Student: The target is a Panacea domain-containing protein from the Terrabacteria group.

Target sequence: MHSVLNVARYVVEHCPDLTAMKLEKLVYYCQSWALVWDGKPLFKEDFEAWANGPVCPALYKTHIHQFSISNDFLKDYQGDFDEDELETMNAVIKFYGNKNAIYLSELTHKERPWKETRGDLPLGSRSNKVIPELLMQDYYGGL

Starting minibinder: MDYEEYIDRFKERLSSASEQAVYAFFFRLYRRFRKNGSGSSRKEFLEMLLEILENNPSTASAAADFKDAFSAYLKRR

In silico complex, binder last:
């Protein structure tokens, strides 16, 4: 079991021109597809259904004052991933990595894990409700 | 099962699928073939499926992304 910071570091190493918002979404999709393709999470830290999409508070605390993410961000957090985990993260990066942060945020707004966790909350309202891993696995596995 | 019948059912389902769903489908096939190998008839099926999906506008981007990975695998055998 890795840390969310290990996965975030991997994303930084393999995606140029990251914003903090794009990093959060790519890490979210890494966890989501690991649940589906590998049948297990990459890390234990939770995502919450924030106004602009899923955010991991443990990761958020590391970039809270940053808009752009430098290439050395979290450089001491390299993970020791197995072959299946690497393939999963590489596929996520290949598919989502050329999309910008606003596109990814809007995509998560259309998807059940974020929407159902928000419930009847007004668009743009603040929330710290946790997105259940089972909901992520069920939705993305049913695509 | 007849290849043409199988492809028709599959094409119909994927023609309305999201880009994410198509990509996830191809990744699952790629991993299955990487881990387990395949007989020649399964390779022929994959080649036909990739060509059909590559020529469909709603699936072409995802199919093209995986074609290079599948091409390397298919050429080994």
């Amino acid at each position: 079991m890795h840390s969310v910071l290990n996965v975030a570091r991997y994303v930084v190493e393999h995606c140029p021109d990251l914003t903090a918002m794009k990093l959060e979404k790519l890490v979210y999709y890494c966890q989501s597809w690991a649940l589906v393709w590998d049948g297990k999470p990459l890390f234990k830290e939770d995502f919450e259904a924030w106004a602009n999409g899923p955010v991991c508070p443990a990761l958020y605390k590391t970039h809270i004052h940053q808009f752009s993410i430098s290439n050395d961000f979290l450089k001491d957090y390299q993970g020791d991933f197995d072959e299946d985990e690497l393939e999963t993260m590489n596929a996520v990066i290949k598919f989502y990595g050329n999309k910008n942060a606003i596109y990814l945020s809007e995509l998560t707004h259309k998807e059940r894990p974020w929407k159902e966790t928000r419930g009847d909350l007004p668009l743009g309202s603040r929330s710290n409700k946790v997105i259940p891993e089972l909901l992520m696995q069920d939705y993305y596995g049913g695509l | 099962m007849d290849y043409e019948e199988y492809i028709d059912r599959f094409k119909e389902r994927l023609s309305s699928a999201s880009e994410q769903a198509v990509y996830a489908f191809f990744f699952r096939l790629y991993r299955r073939f990487r881990k387990n190998g395949s007989g020649s008839s399964r390779k022929e099926f994959l080649e036909m499926l990739l060509e059909i999906l590559e020529n469909n506008p709603s699936t072409a981007s995802a199919a093209a992304d995986f074609k290079d990975a599948f091409s390397a695998y298919l050429k080994r055998r």

All structures and binding outcomes here are computed predictions, not measurements.

In the first round, is the p.Tyr30Trp variant predicted to be a stronger binder than the starting design?

Tutor: No, equivalent, so the starting design remains the parent on which edits are made. Binder Tyr30, in helix 2, only grazes target Glu87. Tryptophan forms a hydrogen bond to it, without a clear predicted benefit.

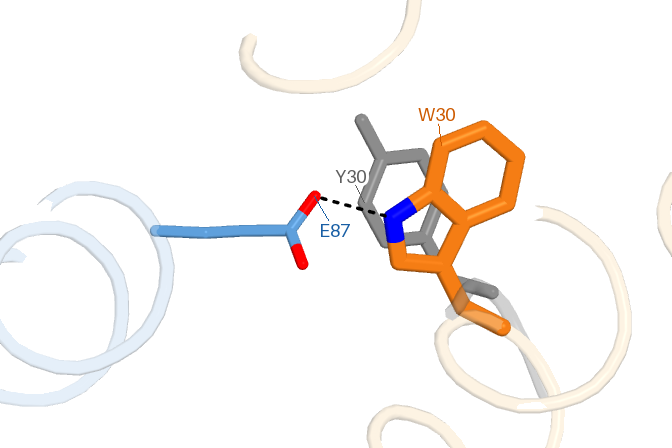
The p.Tyr30Trp edit beside target Glu87, with the old side chain gray, the new one orange and the target residue blue. Each close-up shows one of several predicted models, with close polar atoms joined by dashes; only those that persist from model to model count as bonds in the text.

Student: Would swapping the parent for a variant with p.Glu12Arg, p.Ala24Gly, p.Arg31Lys and p.Asp65Met improve predicted binding?

Tutor: Yes, an improvement, and this becomes the parent. Binder Ala24 rested against target Trp33, whereas Gly24 hydrogen-bonds through its backbone to target Trp37. Binder Lys31 keeps arginine's salt bridge to target Asp38 and leans on Trp37. In binder helix 4, Met65 lies against target Phe95, where aspartate met Lys94. Binder position 12 makes no lasting contact either way. A closer fit to the target's aromatic rings may explain the gain, but no single edit can take credit.

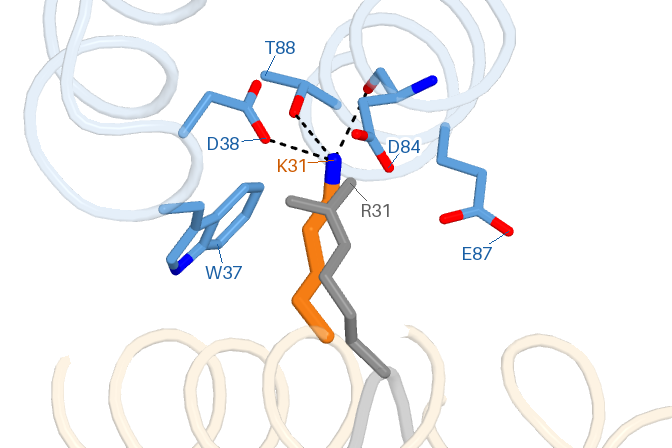
The p.Arg31Lys edit with target Trp37, Asp38, Asp84, Glu87 and Thr88.

Student: Compared with the parent, does the version with p.Tyr23Phe and p.Ala62Leu have improved modelled binding?

Tutor: Yes, it improves, and both edits carry forward. Binder Phe23 gives up tyrosine's hydrogen bond to the backbone of target Ala91, keeps touching target Trp37, Ala91 and Phe95, and adds Trp33. Binder Leu62 reaches target Phe95, which alanine did not. Both edits plausibly suit this nonpolar patch, though their contributions cannot be separated.

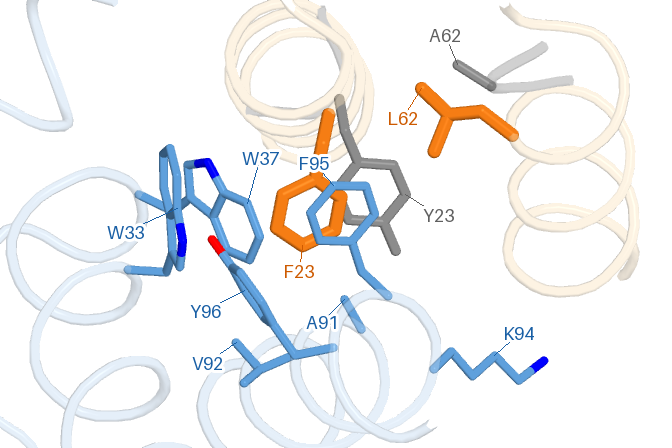
The p.Tyr23Phe and p.Ala62Leu edits with target residues including Trp33, Trp37, Ala91 and Phe95.

Student: Is the p.Phe27Leu variant expected to keep, gain or lose binding?

Tutor: Likely to lose binding, so the parent stays. Binder Phe27, in helix 2, spans target Trp37, Glu87 and Ala91. Leucine retains Trp37 and Ala91 but misses Glu87. It is still hydrophobic, but probably fills the space less well than a broad ring.

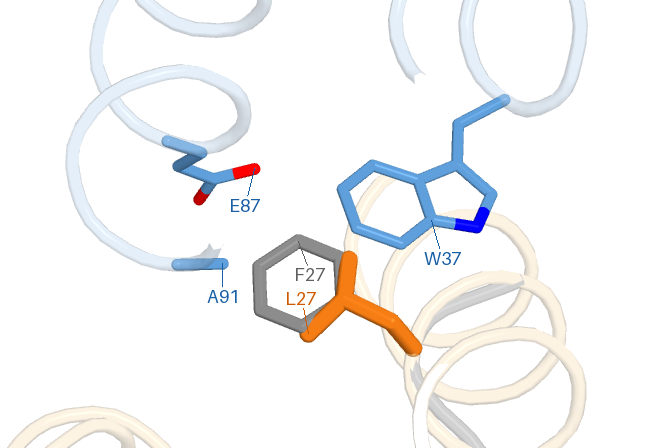
The p.Phe27Leu edit with target Trp37, Glu87 and Ala91.

Student: Does p.Phe27Ser hurt predicted binding?

Tutor: Yes, it hurts badly, and phenylalanine stays. Of the ring's target partners, serine keeps only Trp37. The binder also loses hydrogen bonds from Arg28 to the backbone of target Gly141 and from Tyr30 to target Glu87. Together with leucine, this suggests that position 27 needs both bulk and nonpolar surface.

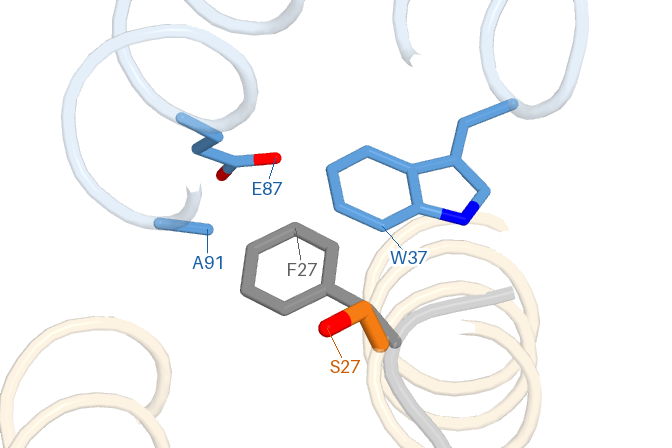
The p.Phe27Ser edit with target Trp37, Glu87 and Ala91.

Student: Is the p.Phe23Val variant computed to be a stronger binder than the parent?

Tutor: No, weaker, and it is dropped. Valine still touches target Trp37 and Phe95 but loses Trp33 and Ala91. A short, branched side chain seems unable to reach across the patch that phenylalanine covers.

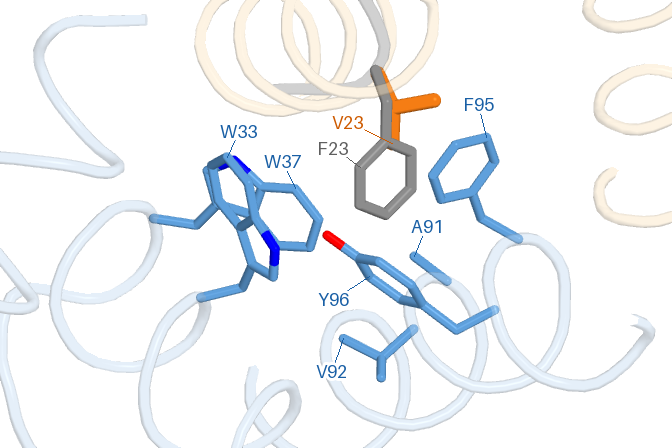
The p.Phe23Val edit with target residues including Trp33, Trp37, Ala91 and Phe95.

Student: Would replacing the parent with a variant carrying p.Gln20Thr and p.Tyr30Arg improve predicted binding?

Tutor: No, a large setback, so neither is kept. Binder Gln20, early in helix 2, nestles against target Phe95, Tyr96 and Leu143 and hydrogen-bonds to Tyr96 and Glu111. The shorter threonine loses those bonds and touches only target Trp33 and Leu143. Binder Arg30 trades a hydrogen bond with target Glu87 for a salt bridge. Losing glutamine's network is the likelier cause, but this round isolates neither edit.

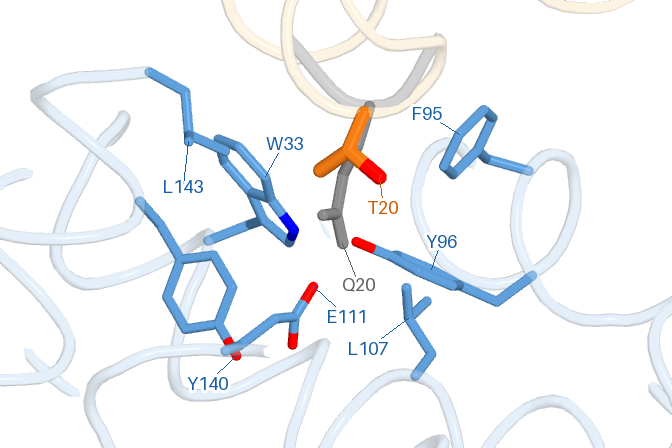
The p.Gln20Thr edit with target residues including Trp33, Phe95, Tyr96, Glu111 and Leu143.

Student: Against the parent, does the p.Leu62Arg version show improved binding in the predictions?

Tutor: No, it declines, and leucine stays. Arginine gives up the contact with target Phe95 and brings a positive charge near target Lys99. Lost hydrophobic packing and charge repulsion probably both contribute.

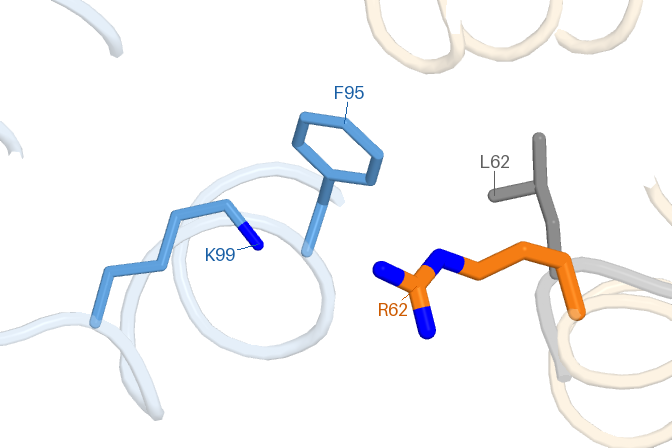
The p.Leu62Arg edit with target Phe95 and Lys99.

Student: Should we expect p.Lys31Ala to keep, gain or lose binding?

Tutor: Likely to lose a great deal, so the parent stands. In this parent, binder Lys31 forms salt bridges with target Asp38, Asp84 and Glu87, and hydrogen bonds with Thr88 and the Asp84 backbone. Alanine keeps only the contact with target Trp37. Binder Arg34 picks up target Asp38 while releasing Glu83, which apparently cannot replace a long, positive side chain within this acidic cluster.

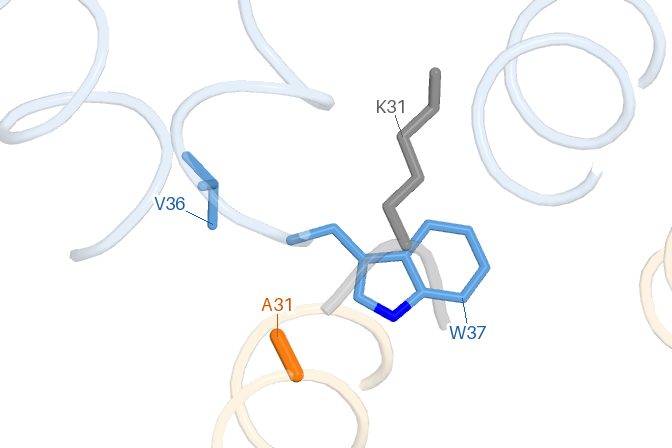
The p.Lys31Ala edit with target Val36 and Trp37, the old binder laid onto the new pose.

Student: Does p.Ala21Leu hurt modelled binding?

Tutor: Yes, it hurts, and alanine stays. Either residue at this helix 2 position touches target Leu143, so the extra bulk finds no new partner, while binder Lys31 loses its salt bridge to target Asp84. Leucine may nudge the helix out of place, though the local contacts do not establish that.

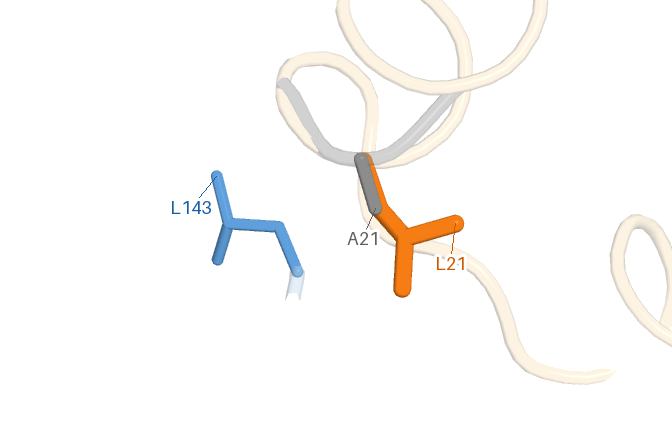
The p.Ala21Leu edit with target Leu143.

Student: Is the p.Ala69Phe variant predicted to bind more strongly than the parent?

Tutor: Yes, more strongly, and it becomes the parent. Binder Ala69, in helix 4, had no stable contact with the target. The new ring lies against target Asn90, Ala91 and Lys94, and neighbouring binder Asp68 now meets Lys94 too. The gain probably comes from covering more of this target helix. Binder Phe27 loses touch with target Glu87, so that particular contact appears dispensable.

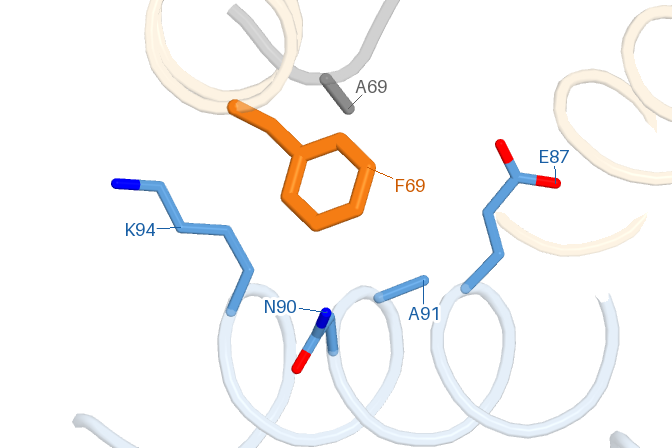
The p.Ala69Phe edit with target Glu87, Asn90, Ala91 and Lys94.

Student: Would trading the parent for a variant with p.Ala21Phe and p.Arg28Lys be a predicted improvement?

Tutor: No, a setback, and both are dropped. Binder Phe21 touches only target Leu143, as alanine did. Binder Arg28 brushed target Trp37 and Gly141, whereas lysine settles against Trp37. The result echoes leucine at position 21, suggesting that bulk is unwelcome there, but the lysine could also be responsible.

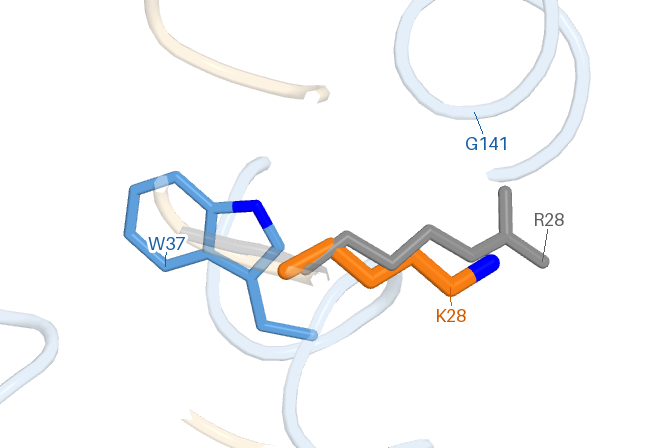
The p.Arg28Lys edit with target Trp37 and Gly141.

Student: Compared with the parent, does p.Gly37Ser improve computed binding?

Tutor: No, it is on a par, and the parent stays. Binder position 37 sits in a loop, where neither glycine nor serine holds a contact with the target, which probably explains the indifference.

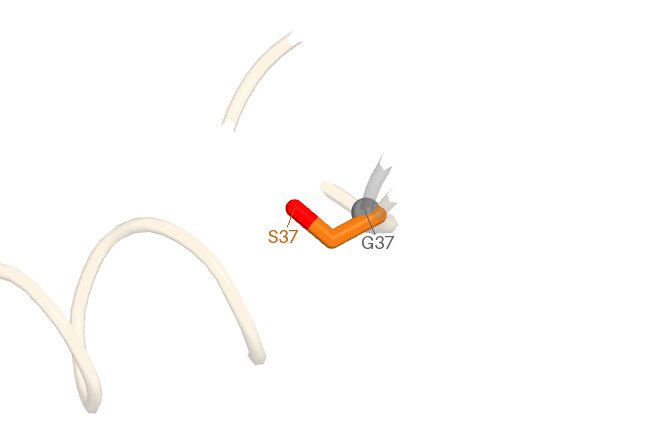
The p.Gly37Ser edit, with no target residue close enough to draw.

Student: Is a variant with p.Ser18Thr, p.Gln20Glu, p.Tyr30Trp and p.Phe69Lys expected to keep, gain or lose binding?

Tutor: Likely to keep it, and the parent is unchanged. Binder Glu20 preserves glutamine's packing and its hydrogen bond to target Tyr96, but faces target Glu111 with a like charge instead of a hydrogen bond. Binder Lys69 keeps the ring's partners and adds a salt bridge to target Glu87. Binder Trp30 hydrogen-bonds to that glutamate as tyrosine did, and loop position 18 stays out of steady contact. Gains and losses may cancel.

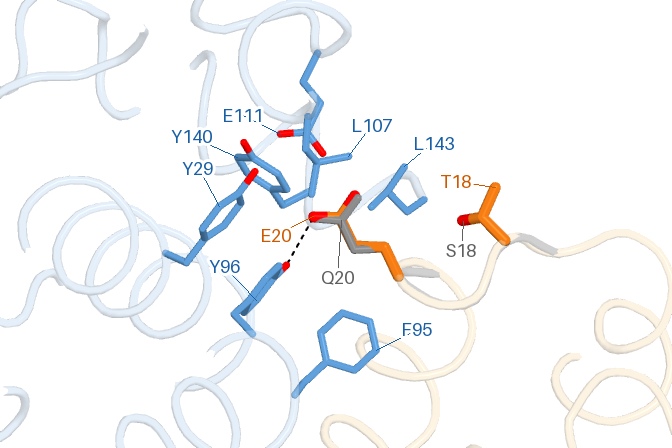
The p.Gln20Glu and p.Ser18Thr edits with target residues including Phe95, Tyr96, Glu111 and Leu143.

Student: Does p.Arg32Gln hurt predicted binding?

Tutor: No, it is essentially unchanged, and the parent stays. Although it adjoins Lys31 in binder helix 2, position 32 has no regular target partner with either side chain. Positive charge seems to matter where it actually reaches the target's acids.

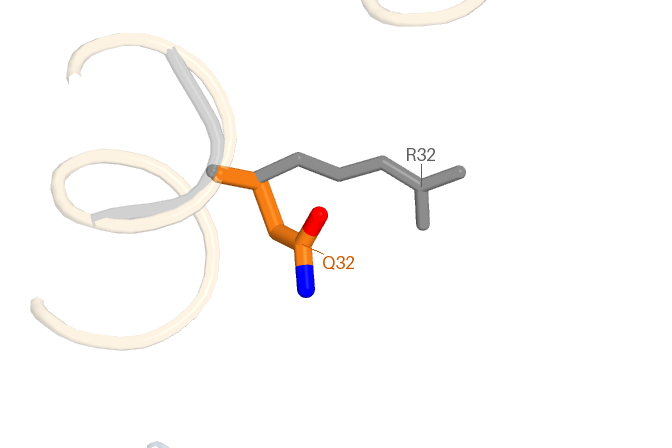
The p.Arg32Gln edit, with no target residue near enough to show.

Student: Is p.Tyr30Trp alone predicted to make a stronger binder than the current parent?

Tutor: Yes, stronger, and it carries forward. Tyrosine and tryptophan both hydrogen-bond to target Glu87, and binder Arg34 stops packing against that residue, so the contacts do not explain the gain. The same edit was neutral in the starting design, which suggests that its value depends on the surrounding sequence.

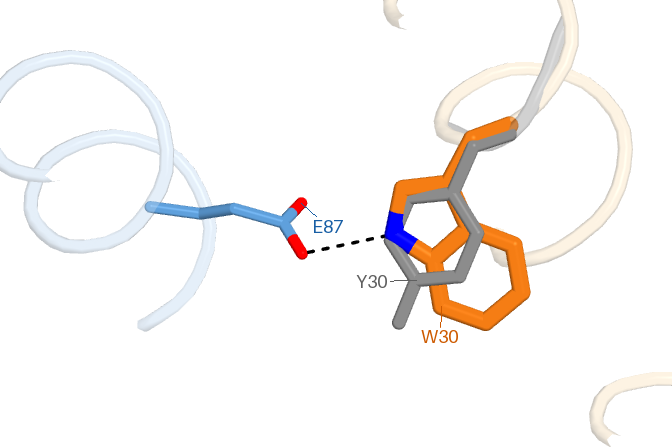
The p.Tyr30Trp edit with target Glu87.

Student: Would swapping the parent for a variant with p.Lys11Arg and p.Arg34Lys improve modelled binding?

Tutor: No, it's a lateral change, and neither is kept. Binder position 11, in helix 1, makes no lasting target contact either way. Binder Lys34 keeps arginine's salt bridges to target Asp84 and Glu87 but loses Glu83. Retaining the positive charge may be enough here.

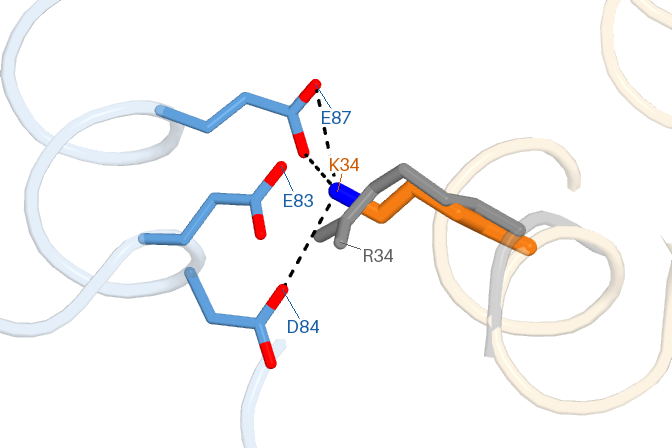
The p.Arg34Lys edit with target Glu83, Asp84 and Glu87.

Student: Which design is best overall?

Tutor: The current parent, which is predicted to bind far better than the start, with a confidently modelled interface. It carries p.Glu12Arg, p.Tyr23Phe, p.Ala24Gly, p.Tyr30Trp, p.Arg31Lys, p.Ala62Leu, p.Asp65Met and p.Ala69Phe.

Final sequence: MDYEEYIDRFKRRLSSASEQAVFGFFFRLWKRFRKNGSGSSRKEFLEMLLEILENNPSTASLAAMFKDFFSAYLKRR

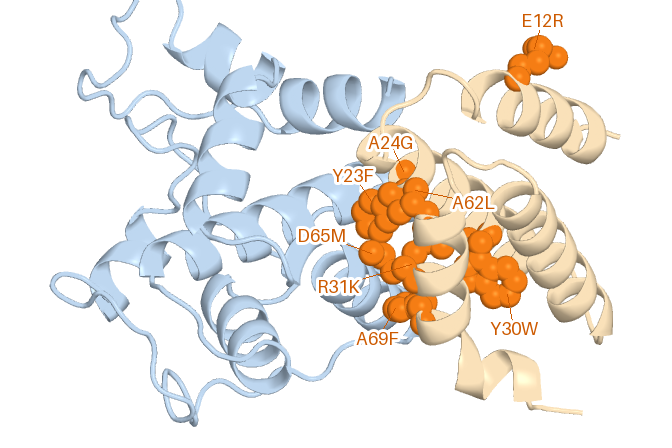
The whole final complex, with the target pale blue, the binder pale orange and side chains that differ from the start as orange spheres.

Student: What does this target want from a binder?

Tutor: The predictions favor a nonpolar centre with polar contacts at either end. On binder helix 2, they favor phenylalanine at positions 23 and 27, against the target patch around Trp33, Trp37, Ala91 and Phe95. On binder helix 4, Leu62 covers target Phe95 and Phe69 extends the interface over Asn90 and Lys94. Binder Gly24 and Met65 fit this picture, though neither is tested alone.

At one end, they favor long, positive side chains at binder positions 31 and 34, facing the target's acidic cluster of Asp38, Asp84 and Glu87, with binder Trp30 helping in the later background. At the other, they favor keeping binder Gln20 bonded to target Tyr96 and Glu111, although glutamate is tolerated alongside other edits.

They argue against shrinking binder positions 23 or 27, cutting position 31 back to alanine, putting a positive charge at 62 or adding bulk at 21, and probably against shortening position 20.